# Side chains at the interface of a minibinder and a bacterial NUDIX protein

The target was a bacterial NUDIX domain-containing protein: MIATKACPIVLHSRHGIVHILAFKHPAAGHQLVKGTIEHGESSPEAAIRELCEESGICDAHVVSDLGLWNASYQEQIWSFQLCESGAELPDEWTFETSDDGGHTFAFYWHPLQRDLPEQCHPLFQSALREVRVRIGALTRPA

The starting design was a 64-residue minibinder: QKLEDLSPPMKEIVLMYAQNAALTVSPPPPSPEQLKILDKALSEQEEADEERKGGGKKGKKKKQ

The binder's first helix lay on a largely nonpolar target patch that included Leu11, Val18, Val63 and Ile135. A connecting loop ran past target Gln113 and Asp115. The second helix crossed target Tyr73, His121 and Phe124 to reach a charged region around target Lys5 and Lys34.

All structures and outcomes here were computed from predicted interfaces, not measured. Each design was made from the best binder so far, called the template, and compared with it. Substitutions always refer to the binder.

## The two helices and their connecting loop

Given leucine 42 to phenylalanine and glutamate 50 to asparagine, both in the second helix, predicted binding stayed level. Phe42 kept the leucine's packing against target Tyr73, His121 and Phe124 and also reached Lys34 and Leu123. Asn50 still hydrogen-bonded to target Thr36, but the salt bridge to target Lys5 became a hydrogen bond. The wider packing brought no net gain, and the starting design remained the template.

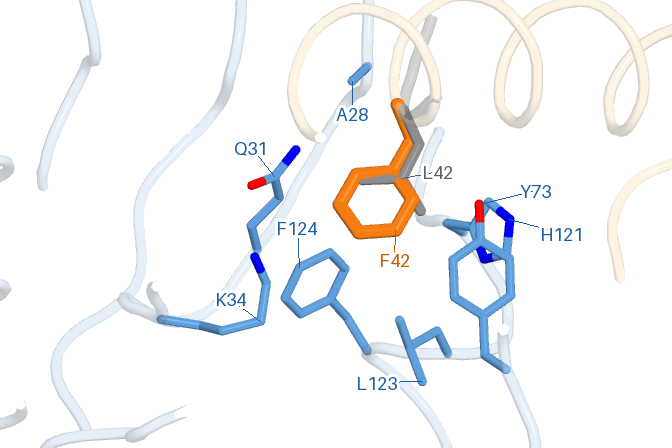
Leucine 42 to phenylalanine, with the old side chain gray, the new one orange, and target residues including Tyr73, His121 and Phe124 blue. Here and below, any dashes link polar atoms that lie close in one sampled model; the text counts only contacts that most of the models share.

When leucine 23 to glutamate was modeled in the connecting loop, the complex was essentially unaffected. Leu23 had only grazed target Gln113, and Glu23 found no lasting partner, so there was probably little to lose. The substitution was not kept.

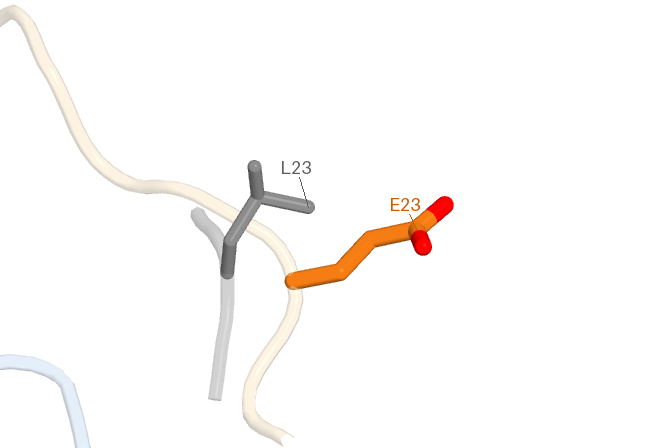
Leucine 23 to glutamate, with no target residue near enough to be drawn.

With methionine 10 to arginine and isoleucine 13 to glutamine, the binder likely ranked below the template. In the first helix, Met10 had rested on target Val63, Leu82 and Glu84, and Ile13 on target Leu11 and Val18. Neither replacement held a contact, and binder Thr24 lost its hydrogen bond to the backbone of target Gln113. Polar groups are costly to bury against nonpolar ones, which plausibly explained the decline.

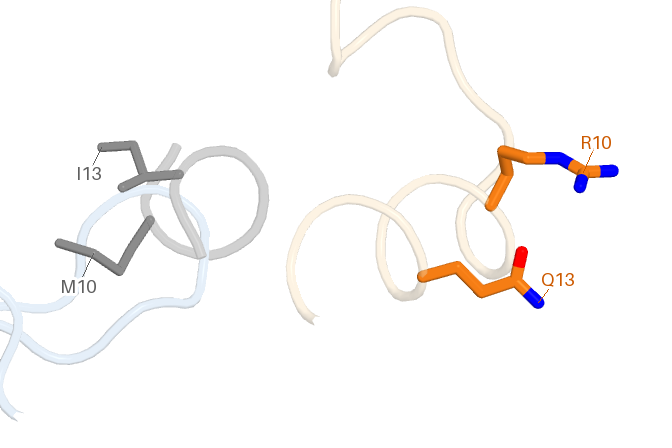
Methionine 10 to arginine and isoleucine 13 to glutamine, with the old binder overlaid on the new pose and no target residue within drawing range.

With serine 26 to alanine in the loop and glutamine 45 to glutamate in the second helix, the design was expected to be an inferior binder. Ala26 lacked the hydroxyl that had hydrogen-bonded to target Asp115, and binder Met10 slipped off target Val63. Glu45 preserved the contacts with target His25 and Gln31, although it added a charge. Either substitution could have been responsible.

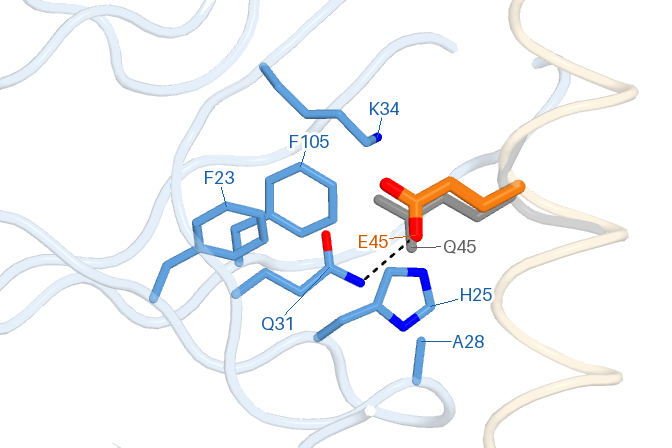
Glutamine 45 to glutamate, near target His25, Gln31 and Lys34.

Computed scoring placed leucine 35 to isoleucine level with the template, which was retained. This second-helix residue had packed against target Pro122, whereas isoleucine, branching closer to the backbone, only brushed it. Elsewhere, gains and losses seemed to cancel: binder Leu38 reached target Cys120, for example, while binder Asn20 lost its hydrogen bond to the backbone of target Gly16.

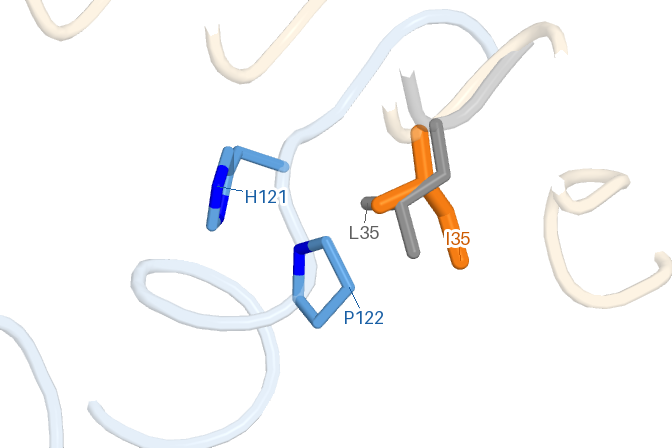
Leucine 35 to isoleucine, beside target His121 and Pro122.

Given aspartate 39 to glutamate in the second helix and glycine 59 to lysine in the tail, modeled binding held steady. The longer Glu39 kept the hydrogen bond to target His121 and added packing and a hydrogen bond with target Tyr73. Position 59 had no stable contact before or after. The added contacts did not translate into an advantage, and neither substitution was adopted.

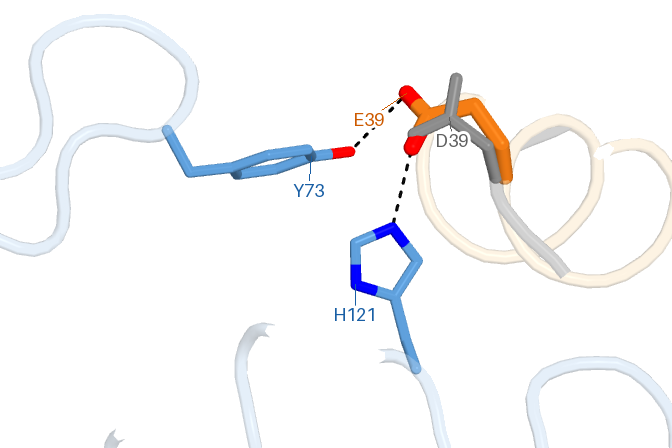
Aspartate 39 to glutamate, beside target Tyr73 and His121.

## The loops and the second helix

When threonine 24 to valine and glutamate 50 to leucine were modeled, the complex was stabilized. In the loop, Val24 exchanged a hydrogen bond to the backbone of target Gln113 for packing against target Arg114 and Arg132, whose side chains have long nonpolar stems. Leu50 gave up the salt bridge to target Lys5 and leaned on target Thr36 instead of hydrogen-bonding to it. Binder Leu38 also reached target Cys120.

Exposed polar bonds compete with water, so packing may have been worth more here, though neither substitution was tested alone. This design became the template.

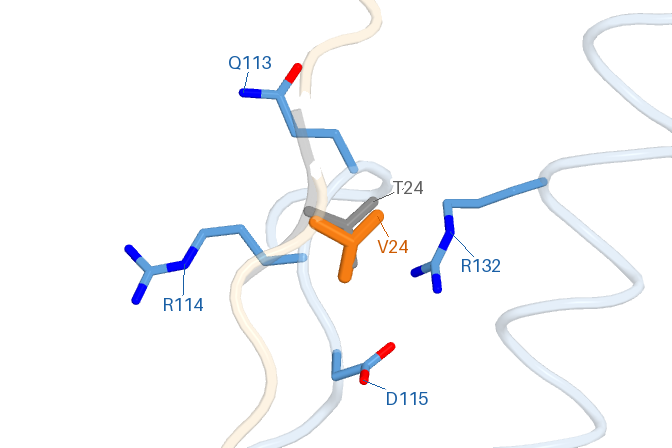
Threonine 24 to valine, among target Gln113, Arg114, Asp115 and Arg132.

With serine 7 to proline, just before the first helix, the binder likely ranked above the template. Ser7 had hydrogen-bonded to target Glu84, whereas Pro7 settled against target Val63. The ring may have extended the helix's nonpolar footprint while stiffening the backbone leading into it. Pro7 joined Val24 and Leu50 in the template.

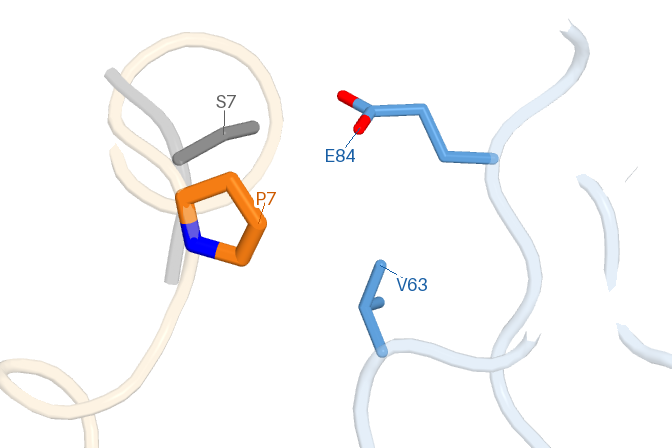
Serine 7 to proline, beside target Val63 and Glu84.

With methionine 10 to lysine and glutamate 46 to glutamine installed, the design was predicted to be a far inferior binder. Lys10 touched target Val63 and Glu84 but left Leu11 and Leu82. In the second helix, Glu46 had formed salt bridges with target Lys5 and Lys34, while neutral Gln46 only hydrogen-bonded to target Gln74 and Gln76. Binder Asp49 also lost its links to target Lys5 and the Thr36 backbone, and binder Leu50 came off Thr36. Lost packing and lost charge pairing could both have contributed.

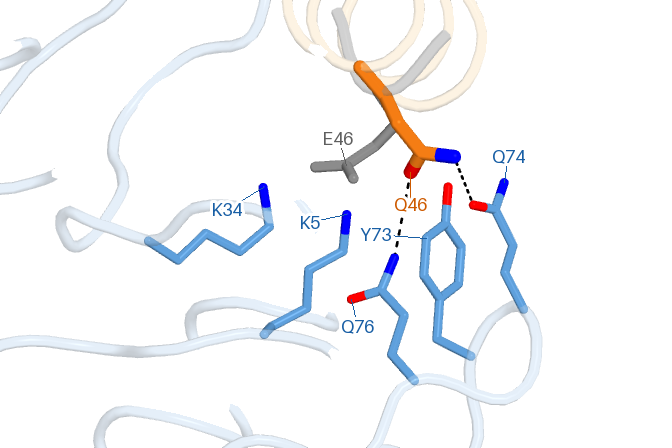
Glutamate 46 to glutamine, among target Lys5, Lys34, Gln74 and Gln76.

Scoring of the modeled complex put leucine 3 to methionine with serine 26 to threonine below the template. Near the amino terminus, Met3 lay against target Thr139 but lost the leucine's main-chain hydrogen bond with target Leu138. Thr26, despite having a hydroxyl, did not reproduce the serine's bond to target Asp115. Even conservative substitutions apparently disturbed the geometry of these bonds.

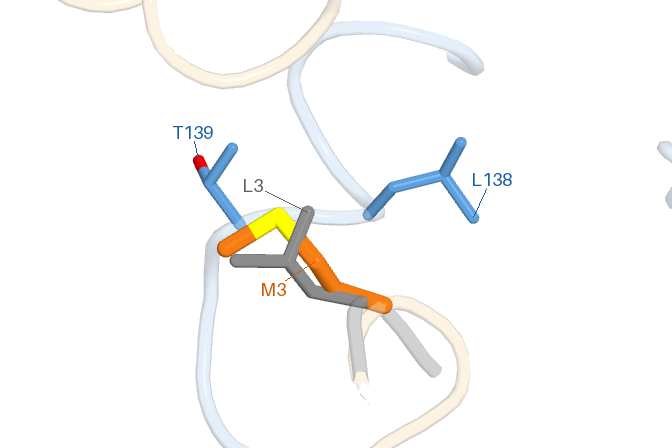
Leucine 3 to methionine, beside target Leu138 and Thr139.

Given leucine 42 to alanine and glutamate 46 to glutamine, predicted binding dropped steeply. Ala42 no longer reached target Phe124 and only skimmed Tyr73 and His121. Gln46 offered a hydrogen bond to target Lys5 in place of the salt bridges. New hydrogen bonds from binder Asp39 and Ser43 to target Tyr73 and Gln74 did not compensate. Both designs containing Gln46 had now fared very poorly, implicating the missing charge without isolating it.

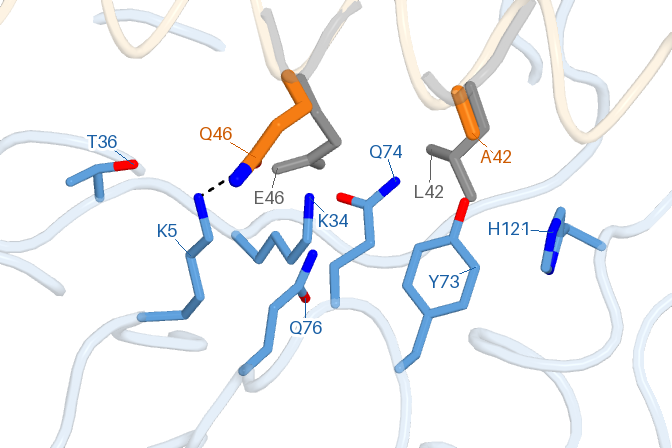
Glutamate 46 to glutamine and leucine 42 to alanine, near target Lys5, Lys34, Tyr73 and His121.

When leucine 35 to glutamine and leucine 42 to tryptophan were modeled, the complex was strongly destabilized. Gln35 still rested on target Pro122, and Trp42 touched the same target residues as the earlier phenylalanine, so the contacts did not explain the result. The larger ring may have crowded the site, or the polar glutamine may have been a poor partner for proline.

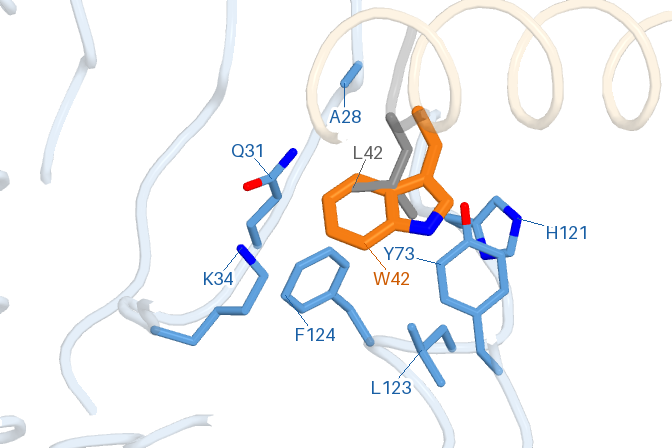
Leucine 42 to tryptophan, among target Lys34, Tyr73, His121, Leu123 and Phe124.

With valine 25 to isoleucine and proline 27 to alanine in the connecting loop, the binder likely outranked the template. Val25 had been only loosely in contact, but Ile25 packed against target Arg114 and formed backbone-to-backbone hydrogen bonds with target Gln113 and Asp115. Ala27 kept the proline's packing on Asp115 and added a hydrogen bond to it from its own backbone. Binder Gln34 gained a bond to target Glu118, while binder Ser26 lost its bond to Asp115.

Unlike proline, alanine has a backbone NH to donate, so it may have taken over the serine's role. Both substitutions entered the template, with their separate contributions unknown.

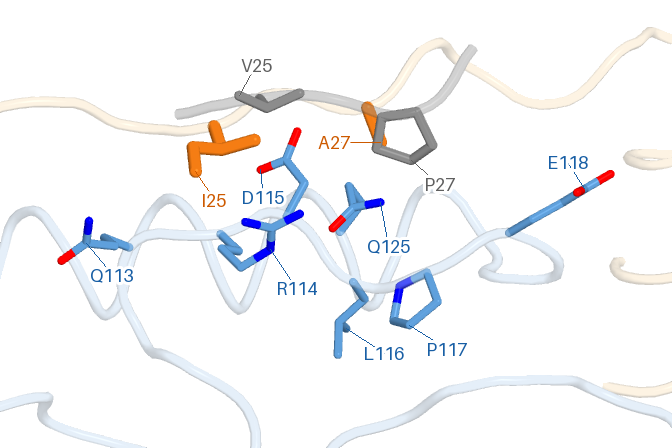
Proline 27 to alanine and valine 25 to isoleucine, along target Gln113, Arg114, Asp115 and Glu118.

## The amino terminus and the helical faces

With lysine 2 to arginine and methionine 16 to glutamate installed, the design was expected to be an equivalent binder. Either residue at position 2 merely grazed target Leu138. In the first helix, Glu16 preserved the packing on target Gly16 and Val18 and turned the contact with target Ser13 into a hydrogen bond. That polar partner may have made a charge tolerable here. The template was unchanged.

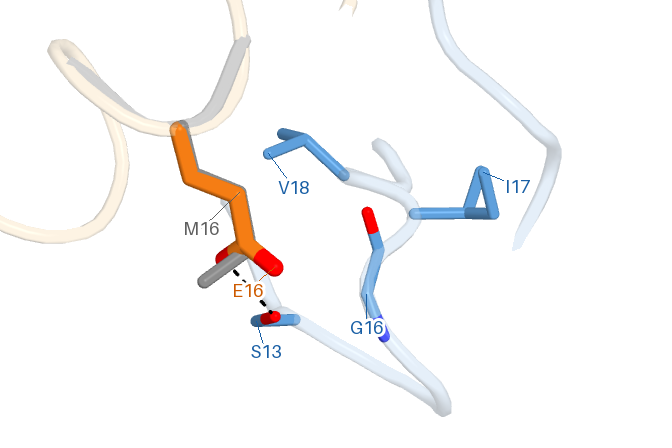
Methionine 16 to glutamate, near target Ser13, Gly16 and Val18.

Computed scoring placed aspartate 39 to tyrosine with arginine 52 to glycine far below the template. Tyr39 packed against target His121 and Pro122 but forfeited the hydrogen bond to the histidine. Gly52 lost the arginine's packing and salt bridge with target Asp99, and its flexibility may have loosened the second helix. Binder Pro30 and Gln34 also lost their respective contacts with target Pro122 and Glu118, suggesting a wider disturbance.

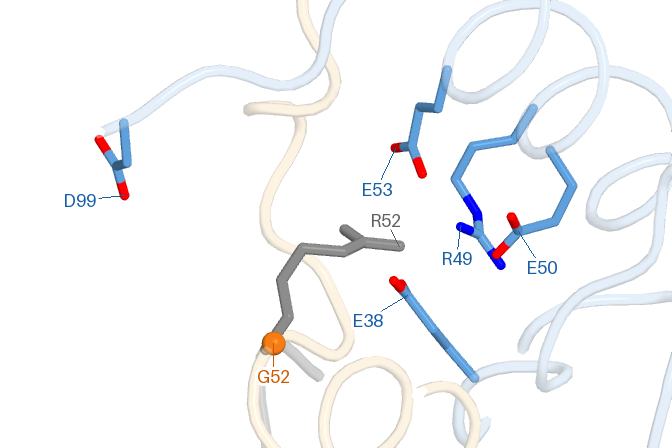
Arginine 52 to glycine, near target Arg49, Glu50, Glu53 and Asp99.

Given isoleucine 13 to serine and glutamate 46 to tyrosine, predicted binding fell. The new serine hydrogen-bonded to the target's own Ser13 but abandoned the packing on target Leu11 and Val18. Tyr46 made no lasting contact where glutamate had engaged target Lys5, Lys34 and Gln76. Binder Gln1, Leu3 and Asn20 lost contacts too. As before, removing nonpolar bulk at 13 and charge at 46 coincided with a decline.

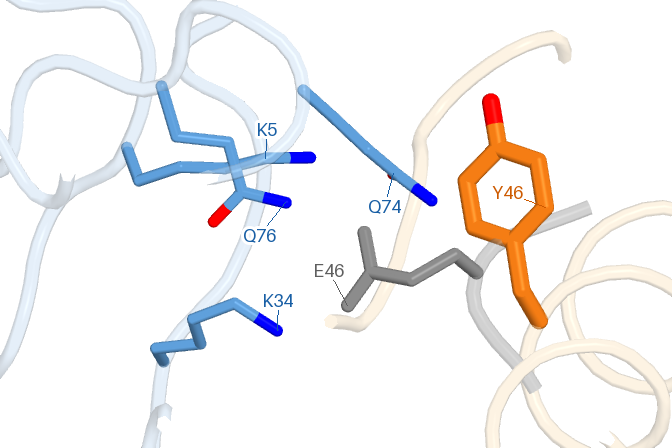
Glutamate 46 to tyrosine, with target Lys5, Lys34, Gln74 and Gln76.

When lysine 2 to arginine and leucine 3 to valine were modeled, the complex was about as stable as before. Arg2 stayed at the fringe of the interface. Val3 kept the main-chain hydrogen bond with target Leu138 and added packing on Leu138 and Thr139, while binder Gln1 hydrogen-bonded to target Ser64. Extra contacts so near a chain end may have counted for little, and the template stood.

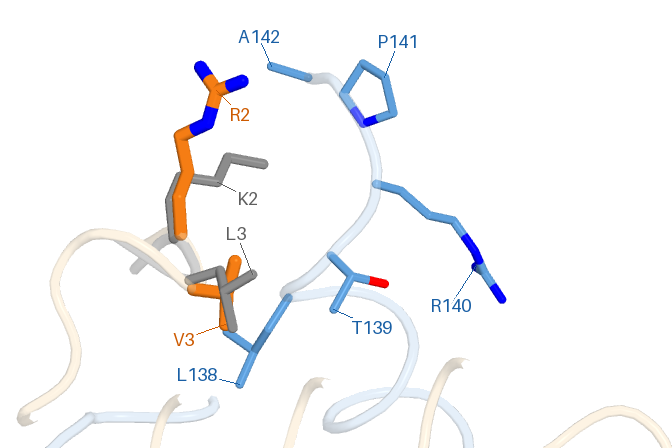
Lysine 2 to arginine and leucine 3 to valine, beside target Leu138, Thr139, Pro141 and Ala142.

## The whole interface

The best design, predicted to bind far better than the starting one, was: QKLEDLPPPMKEIVLMYAQNAALVISAPPPSPEQLKILDKALSEQEEADLERKGGGKKGKKKKQ

It carried serine 7 to proline, threonine 24 to valine, valine 25 to isoleucine, proline 27 to alanine and glutamate 50 to leucine.

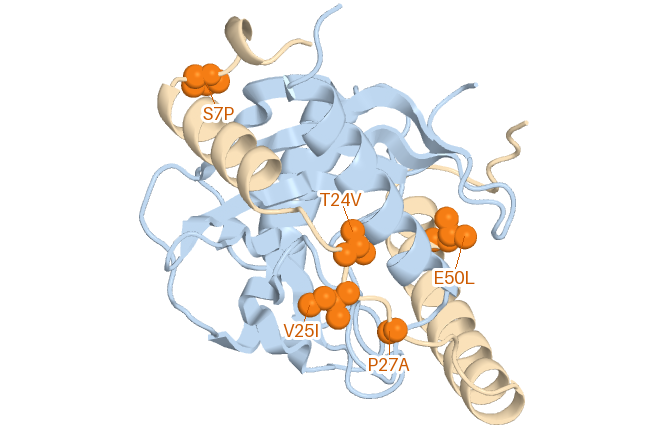
The final complex, with the target pale blue, the binder pale orange, and side chains that differ from the start as orange spheres.

Around the binder's first helix, the predictions favored nonpolar side chains: Pro7, Met10 and Ile13 over target Val63, Leu82, Leu11 and Val18. Binder Val14 and Tyr17 extended this surface but were never varied. In the connecting loop, they favored branched nonpolar residues at 24 and 25 against the target's arginines, and alanine at 27, with a backbone able to hydrogen-bond to target Gln113 and Asp115.

Along the second helix, the favored binder had leucine at 42 among the target's aromatic residues (phenylalanine appeared tolerable), glutamate at 46 by target Lys5 and Lys34, and leucine at 50 on target Thr36. It also kept Asp39 paired with target His121 and Arg52 with target Asp99.

Because most substitutions came in pairs, the warnings were provisional. The predictions disfavored designs with polar residues at binder positions 10 or 13, a very small or very large side chain at 42, a neutral residue at 46, or tyrosine at 39 together with glycine at 52. They also disfavored designs that lost the hydrogen bond from binder Ser26 to target Asp115 without supplying another.